The site on ester hydrolase C11orf54 homolog isoform X1 from Thoracicalcarea posed a problem of mixed chemistry. A binder had to cover small aliphatic side chains on an exposed helix while accommodating the acidic, basic and polar groups around them and on the neighboring strands.

Target sequence, possibly a single domain of the protein: MATTLDMEQLTVKCQSLYQPPQIELAVVLQSALRKNFADATVRVVDCPDLTQRPFNLAAPGLCGSPRVAEVGGVPNLIPSPRREKLYSLWQVPAACGLQHGMLLGAGAGPWPHVGKNSEMIPNLSITEAGRCNKSHVVSVEEGAMVQTRLPADEARSALLCNMFVSKGEPGKVFEIVCEKRTGADNFISCLRKALQARYNERTVAMGGVFLIEAGKAKVHVMPDFCATPIRNDDDLNKWLRFYEASAPLVCCTSLLSTDPGLDFRLEHTHCFSEHGEGGHYHCDTTPAGVRYRAYLQLAESAVRIDAPTETHQIGRD

Starting design, a 67-residue minibinder: GRRERMRARMRTLPYLMGELMEQFADLQGRAAAKPTLKVLDQMINVANMMTEVATEYTQLAKEDARD

Predicted starting complex, target first:
Amino acid sequence: MATTLDMEQLTVKCQSLYQPPQIELAVVLQSALRKNFADATVRVVDCPDLTQRPFNLAAPGLCGSPRVAEVGGVPNLIPSPRREKLYSLWQVPAACGLQHGMLLGAGAGPWPHVGKNSEMIPNLSITEAGRCNKSHVVSVEEGAMVQTRLPADEARSALLCNMFVSKGEPGKVFEIVCEKRTGADNFISCLRKALQARYNERTVAMGGVFLIEAGKAKVHVMPDFCATPIRNDDDLNKWLRFYEASAPLVCCTSLLSTDPGLDFRLEHTHCFSEHGEGGHYHCDTTPAGVRYRAYLQLAESAVRIDAPTETHQIGRD
Amino acid sequence: GRRERMRARMRTLPYLMGELMEQFADLQGRAAAKPTLKVLDQMINVANMMTEVATEYTQLAKEDARD
Repeated sequence: MATTLDMEQLTVKCQSLYQPPQIELAVVLQSALRKNFADATVRVVDCPDLTQRPFNLAAPGLCGSPRVAEVGGVPNLIPSPRREKLYSLWQVPAACGLQHGMLLGAGAGPWPHVGKNSEMIPNLSITEAGRCNKSHVVSVEEGAMVQTRLPADEARSALLCNMFVSKGEPGKVFEIVCEKRTGADNFISCLRKALQARYNERTVAMGGVFLIEAGKAKVHVMPDFCATPIRNDDDLNKWLRFYEASAPLVCCTSLLSTDPGLDFRLEHTHCFSEHGEGGHYHCDTTPAGVRYRAYLQLAESAVRIDAPTETHQIGRD
Repeated sequence: GRRERMRARMRTLPYLMGELMEQFADLQGRAAAKPTLKVLDQMINVANMMTEVATEYTQLAKEDARD
């Protein structure tokens, strides 16, 4: 019987983040994107209703006290899995200071339910009307990636999870549209590096959702827990299973320009789809034909929950 | 304080304008070669951003000059 940790008993650390003026941020991101893509626009828009197709998210927007959160971490998986690190994501909004809220992101799935290790795409909301869970997992089944919708009452993540958290309200967000990748950076790394270059030690963080509307992407899916310790990035990559996923893909993401002193993972994106493909996003594999559309929001703070006491840099970005 | 942040902002805005002017020139060349709706929409977006930057700079310059 696996016991879920009580998040109220875990250490929570918080750090305020820099929030650039909107026009400055839009120009910074657009300038960098135009060097990495043939076409790129960044606009501040009213967020579309994210509960609708093609997004199918649990909340309609990204606004209302936005933050990035990380529970656990890669040291709970590598070198050997800390399986007892089982977190209820229902408790995350409260740990972030929100009575009601939404979260979306990228984590490891609830192994007690799935029966094995997996990639999780958290997608939850908590409102006065109740809880909504639209989370997926992607697991390796007989050598193939298999996407499964989690039951309504299953919202646990094991070992590690990165999330964007807010009240989930409509409001102004950054819309980013890019076509045809001409540079070497994946979509998220391009954004993160632009923020790092402009703001240096002042951490800027963003999160939300992006679609890969056309093209294909390289993803990985964790197979069942490794029987032996994973000692380095080479061991990790031999253990991971890599696949090509086809658009349209719904990608849940969080990024930070630099670590704000919390041992925070800087980029983490998982994707799901209506056609059963998904996993941990690495990059598009069809640069000439790729099209991205993103809706992202600045985070006001970073919230670190149950950070591992031993740390290392394996499997981080 | 407030005055220091305002003047720091005034120093930043010309760099943003420079970036936007370069983007506009690139798009203008592309439009001259092949005026697609996609290219024209990007030009309009850059022009709107340039207007917003210029408006902010003008407002800050007026506030700085008051006292």

All structures and effects on binding described here were computed, not measured. In the starting model, two binder helices lay against the target. Each mutant was made from, and compared with, the best design so far, termed the incumbent.

The L20I mutation altered a leucine in binder helix 1 that rested against target Val27. Predicted affinity fell. Ile20 still reached that valine, but binder Glu19 and Gln23 lost their hydrogen bonds to target Ser31 as nearby contacts rearranged. Branching closer to the backbone may have shifted the seating of the helix.

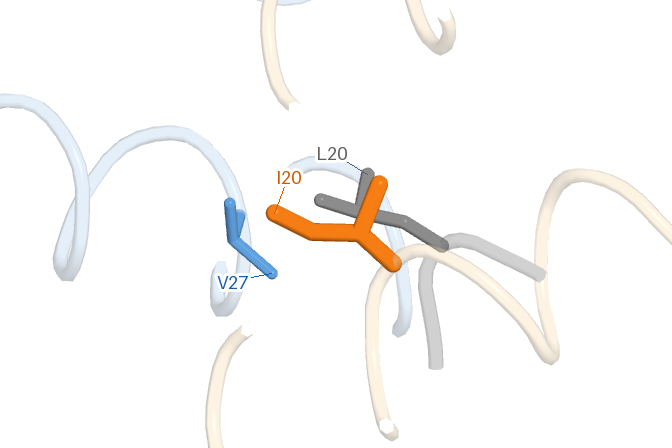
L20I beside target Val27, with the old side chain in gray, the new one in orange and the target in blue. Here and below, any dashes link polar atoms that lie close in one sampled model; a bond that most other predictions lack is treated as absent in the text.

In helix 2, M49R replaced a methionine that lay across target Ile23, Ala26, Val27 and Gln30. The change was computed to be strongly unfavorable. The mutant could not be placed reliably on the target, plausibly because a charged group would have to shed water to occupy this largely nonpolar patch.

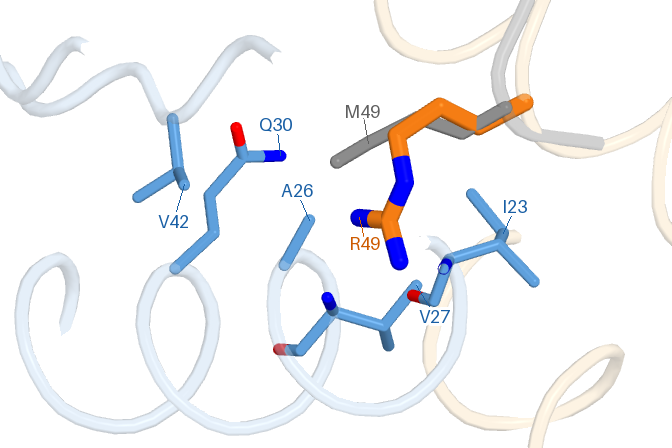
M49R, overlaid on the incumbent's pose, with target Ile23, Ala26, Val27, Gln30 and Val42.

L20F put an aromatic ring where the binder's leucine met target Val27. By the model, this mutant was much less likely to bind. Phe20 kept the contact and binder Tyr15 gained packing against target Val28 and Arg198, but the salt bridge from binder Arg9 to target Glu24 disappeared. The bulkier ring probably displaced helix 1.

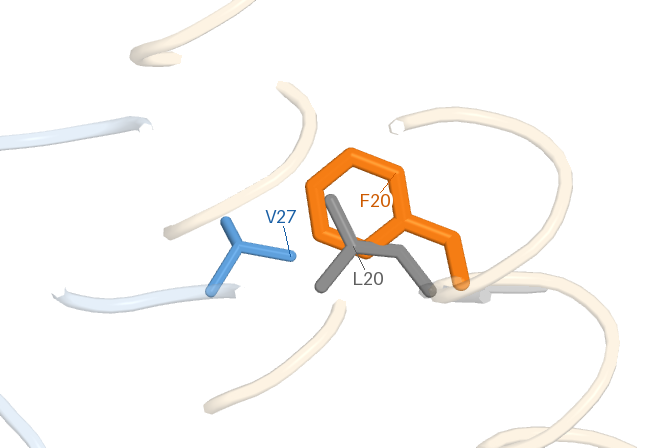
L20F next to target Val27.

L20M exchanged the same leucine on target Val27 for a flexible, unbranched side chain. Predicted affinity dropped sharply. Met20 also touched the valine, while the hydrogen bonds to target Ser31 were again lost. Leucine's particular shape seemed to matter, although the contacts did not explain the size of the penalty.

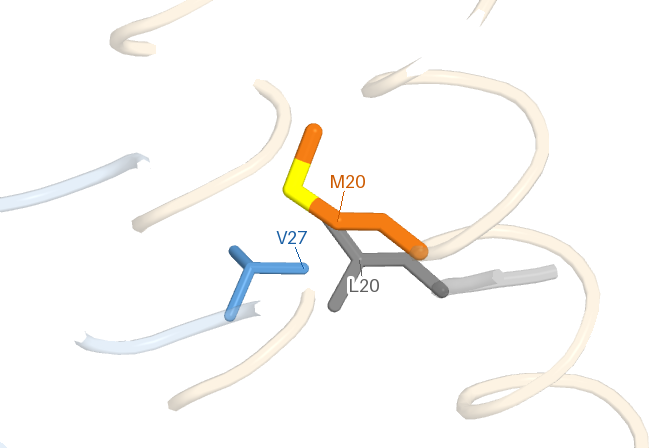
L20M and target Val27.

N45P substituted proline for a helix 2 asparagine that hydrogen-bonded to target Gln30. The mutation was predicted to be highly deleterious, and no dependable complex emerged. Proline lacks the backbone amide hydrogen that helical bonding requires, so it may have distorted the helix in addition to removing the contact.

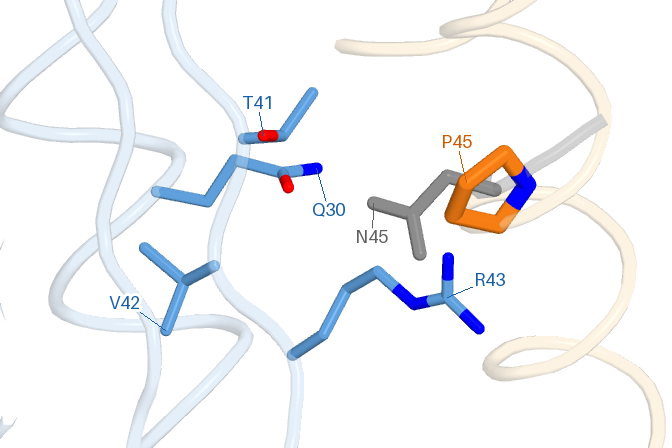
N45P facing target Gln30, Thr41, Val42 and Arg43.

D41A removed the binder carboxylate that paired with target Arg43. The predicted effect was neutral, and the incumbent was retained. Ala41 made no persistent target contact, which suggested that the salt bridge contributed little on balance, as is common for ion pairs exposed to water.

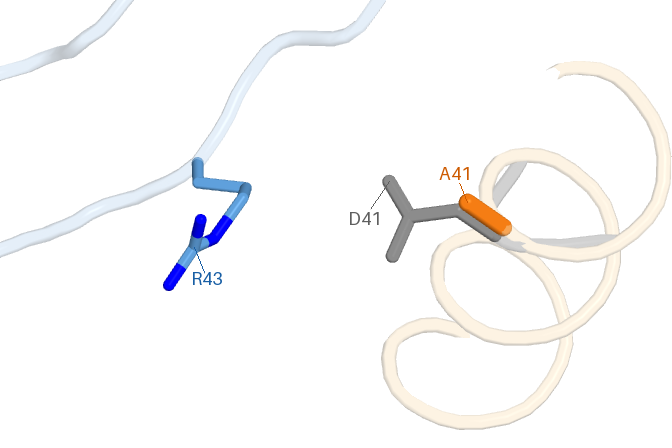
D41A opposite target Arg43.

N45H placed an imidazole where the binder's asparagine had bonded to target Gln30. Predicted affinity rose, and this mutant became the incumbent. His45 preserved that bond, added hydrogen bonds to target Arg43 and the backbone of target Val42, and lay against target Thr41 and Arg43. The larger polar ring apparently spanned the gap between the target's helix and its adjacent strand.

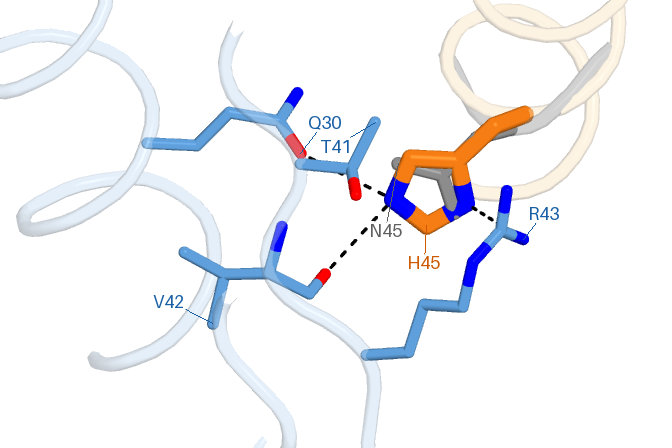
N45H with target Gln30, Thr41, Val42 and Arg43.

On the N45H background, E52Q neutralized a glutamate that leaned on target Ile23. Computed affinity was essentially unchanged, and the mutation was not kept. Gln52 made the same contact, implying that the charge mattered little here.

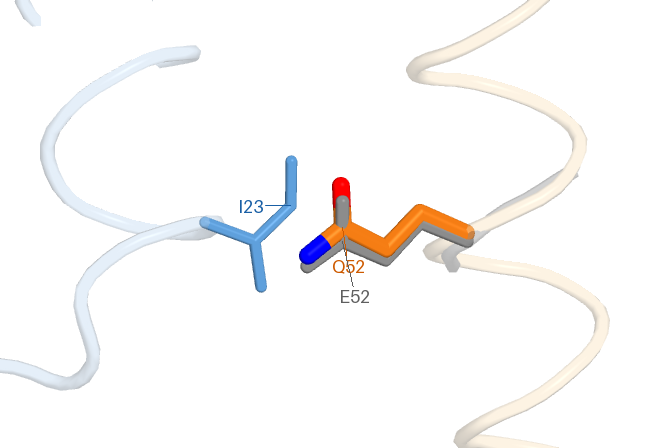
E52Q beside target Ile23.

R30P replaced a helix 1 arginine that paired with target Asp39 and bonded to the backbone of target Ala38, close to the like charge of target Arg34. The model rated binding far less likely and gave no reliable bound arrangement. Lost polar contacts and proline's disruption of the helix could both have contributed.

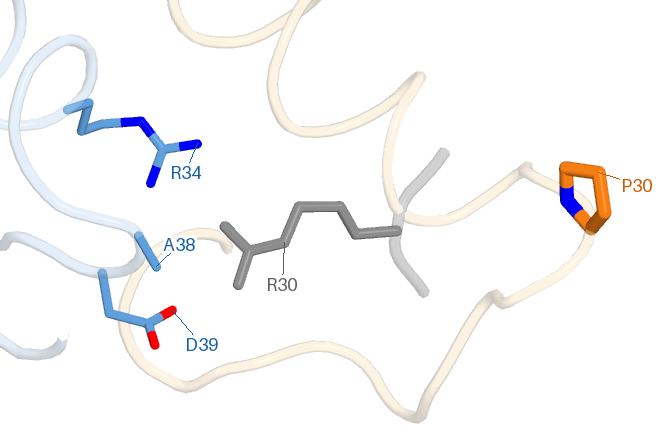
R30P, superimposed on the incumbent's pose, near target Arg34, Ala38 and Asp39.

E19V/V46I/E52N changed binder residues that, respectively, hydrogen-bonded to target Ser31, grazed target Gln30 and rested on target Ile23. The combination was computed to be unfavorable. Val19 packed against target Val27, Ile46 remained marginal, and the shorter Asn52 had no stable contact. Binder Lys38 also lost its salt bridge to target Asp39. These losses may have outweighed the new packing, but no single mutation could be blamed.

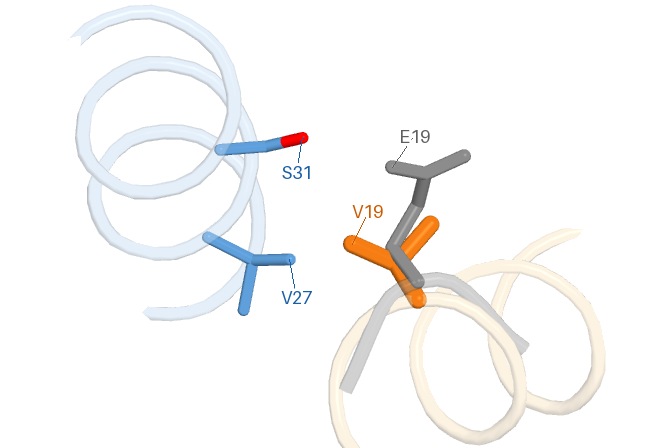
E19V with target Val27 and Ser31.

R9K/R30I/E52Y altered widely spaced positions. Binder Arg9 had engaged target Pro21 and Glu24, binder Arg30 had held target Ala38 and Asp39, and binder Glu52 had touched target Ile23. Predicted affinity fell steeply, and the binder's placement became uncertain. Disturbing both ends of the interface at once was a plausible cause, though the individual effects were unresolved.

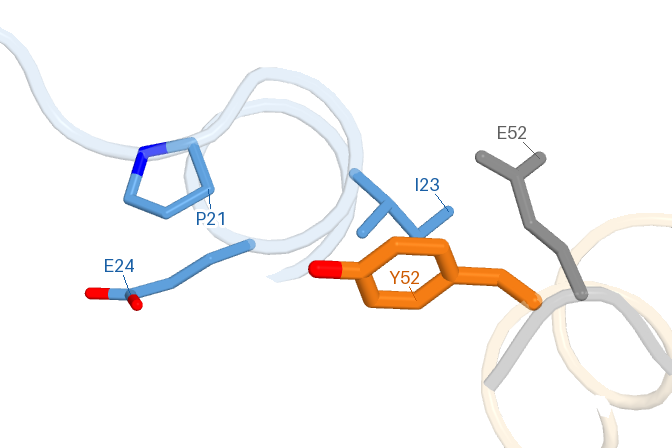
E52Y, laid onto the incumbent's pose, with target Pro21, Ile23 and Glu24.

R30Q/K38Q/V46M removed the binder's positive charges at target Asp39, including the lysine that also paired with target Glu179, and lengthened the valine near target Gln30. The mutant was predicted to bind less well. Binder Gln30 only brushed the arginine's former partners, Gln38 hydrogen-bonded to target Glu179, and Met46 reached target Arg34. The new contacts probably could not replace charge pairing at this acidic patch, although the mutations were not separated.

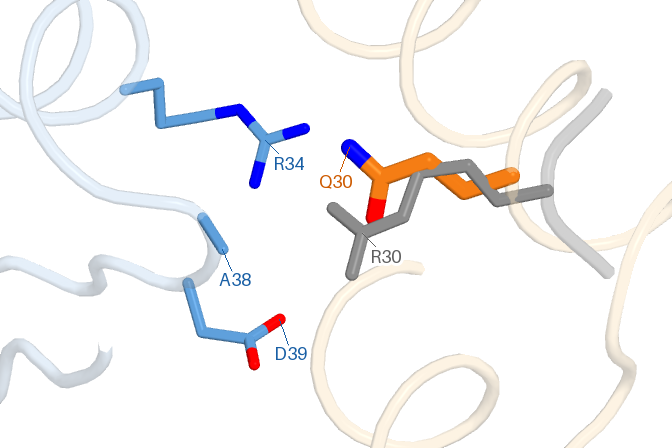
R30Q near target Arg34, Ala38 and Asp39.

R9L made a nonpolar residue of the binder arginine that lay on target Pro21 and paired with target Glu24. It was predicted to be deleterious. Leu9 retained only the proline contact, and binder Val53 replaced Met49 against target Ile23. Packing alone seemed insufficient at position 9, pointing to a useful role for the salt bridge.

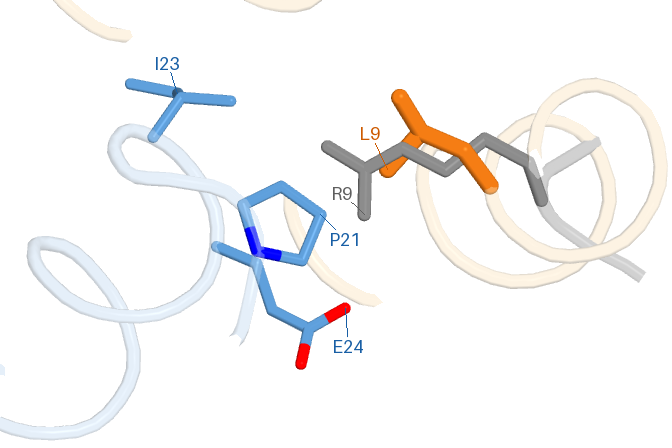
R9L alongside target Pro21, Ile23 and Glu24.

In E19L/Q23M/L37A, the original glutamate had bonded to target Ser31, the glutamine had bonded to target Gln30 and touched target Arg34, and the leucine had lacked a steady target contact. This set was computed to be favorable and joined N45H in the incumbent. Leu19 covered target Val27 and Ser31, while Met23 stretched along target Gln30, Ser31 and Arg34. Added nonpolar coverage of the target helix may have outweighed the loss of hydrogen bonds and of some packing by binder Gln42 and Met49, but the gain could be assigned only to the set.

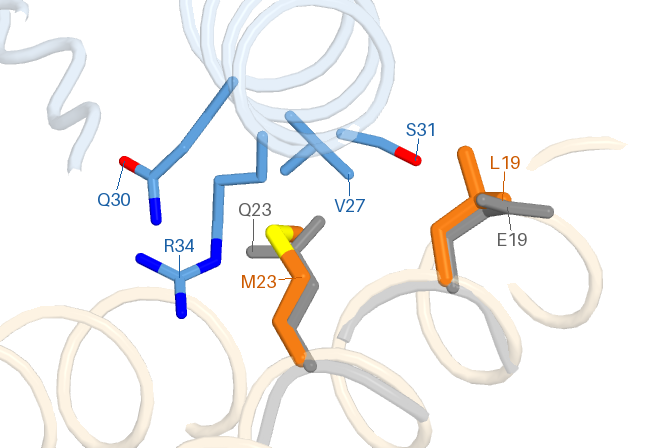
Q23M and E19L with target Val27, Gln30, Ser31 and Arg34.

M23L/L27M/D41I replaced that new methionine on target Gln30, Ser31 and Arg34, a leucine on target Arg34, and the aspartate paired with target Arg43. Modelled affinity declined. Leu23 preserved the methionine's contacts, but Met27 had no lasting partner and Ile41 scarcely reached target Arg43. Binder Gln42 also lost its hold on target Arg34 and Thr41. Since removing Asp41 had earlier been neutral, poorer engagement of target Arg34 was a reasonable, unproven explanation.

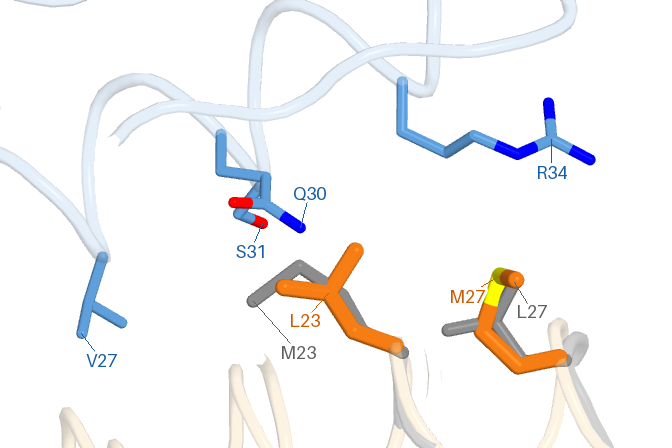
M23L and L27M with target Val27, Gln30, Ser31 and Arg34.

M23S shortened the binder side chain lying along target Gln30, Ser31 and Arg34. The mutation was predicted to be neutral, so Met23 stayed. Ser23 only skimmed target Arg34, but binder Gln42 regained packing on target Asp39, as did binder Met49 on target Ala26 and Val27. Helix 2 may have compensated; in any case, the earlier gain did not appear to require methionine's bulk.

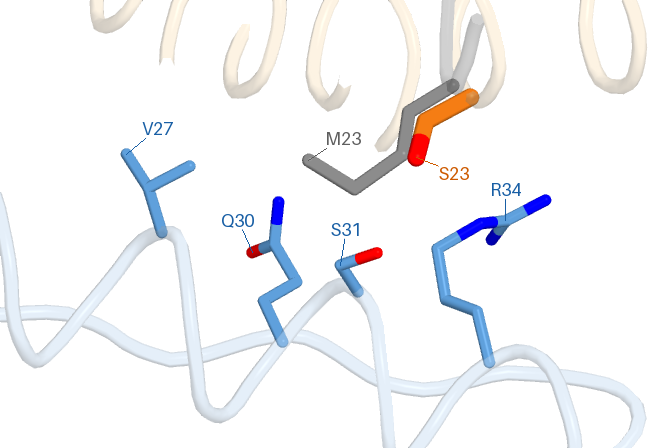
M23S facing target Val27, Gln30, Ser31 and Arg34.

Y15W/E52M/E56Q enlarged a tyrosine that by then rested on target Arg198, and replaced glutamates that respectively packed against and grazed target Ile23. The combination was computed to be strongly unfavorable. Trp15 contacted target Val28 and Arg198, Met52 and Gln56 behaved like their predecessors, and binder Met49 gained packing. However, binder Arg9, Leu19 and Asp41 lost their respective interactions with target Glu24, Ser31 and Arg43. As with L20F, contact at target Val28 accompanied loss of the Arg9 salt bridge, suggesting a displaced helix 1, though tryptophan's role was not isolated.

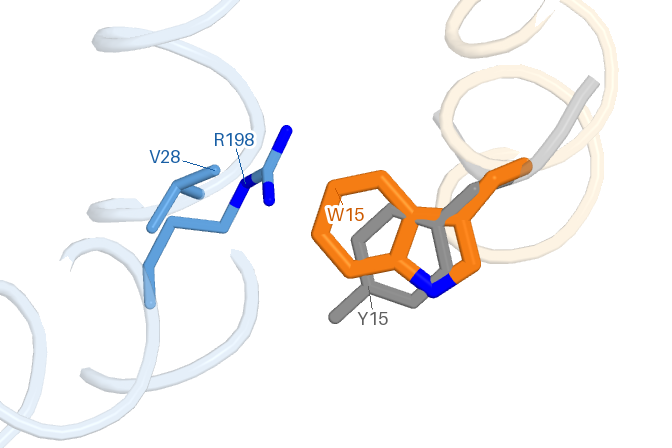
Y15W beside target Val28 and Arg198.

The best design overall was E19L/Q23M/L37A/N45H, which had a confidently modelled interface and a predicted affinity far above that of the start.

Final sequence: GRRERMRARMRTLPYLMGLLMEMFADLQGRAAAKPTAKVLDQMIHVANMMTEVATEYTQLAKEDARD

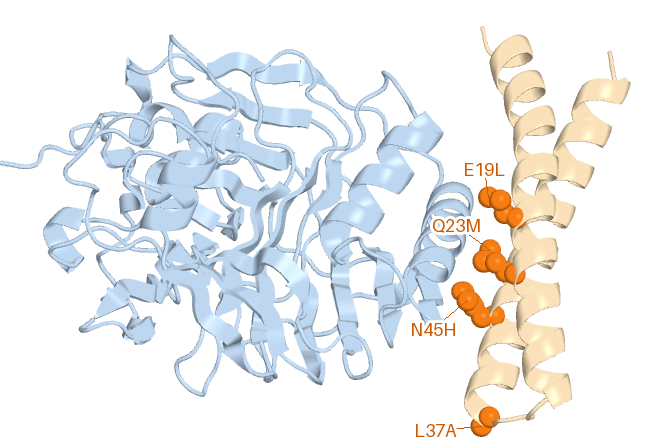
The final complex, with the target in pale blue, the binder in pale orange and side chains that differ from the start as orange spheres.

Taken together, the predictions favored a binder that covered the target helix with aliphatic side chains and linked it to the adjacent strand through a polar ring. Binder Leu16, Leu19 and Leu20 surrounded target Val27, and leucine was preferred at position 20 over isoleucine, phenylalanine and methionine. Binder Met49 suited the nonpolar patch at target Ile23 far better than arginine did. Histidine at binder position 45, reaching from target Gln30 to Thr41, Val42 and Arg43, was the only mutation predicted to be beneficial on its own.

At the edges, the predictions favored positive binder residues opposite the target's acids: Arg9 at target Glu24 and, on less direct evidence, Arg30 and Lys38 around target Asp39 and Glu179. Binder Asp26, Leu27 and Gln42 engaged target Arg34, though none was tested alone. The binder tolerated serine at position 23, alanine at 41 and glutamine at 52. The changes to avoid, by the model, were proline in either contact helix, arginine on the nonpolar patch, removal of the flanking positive charges and, more tentatively, added aromatic bulk on the contact face of helix 1.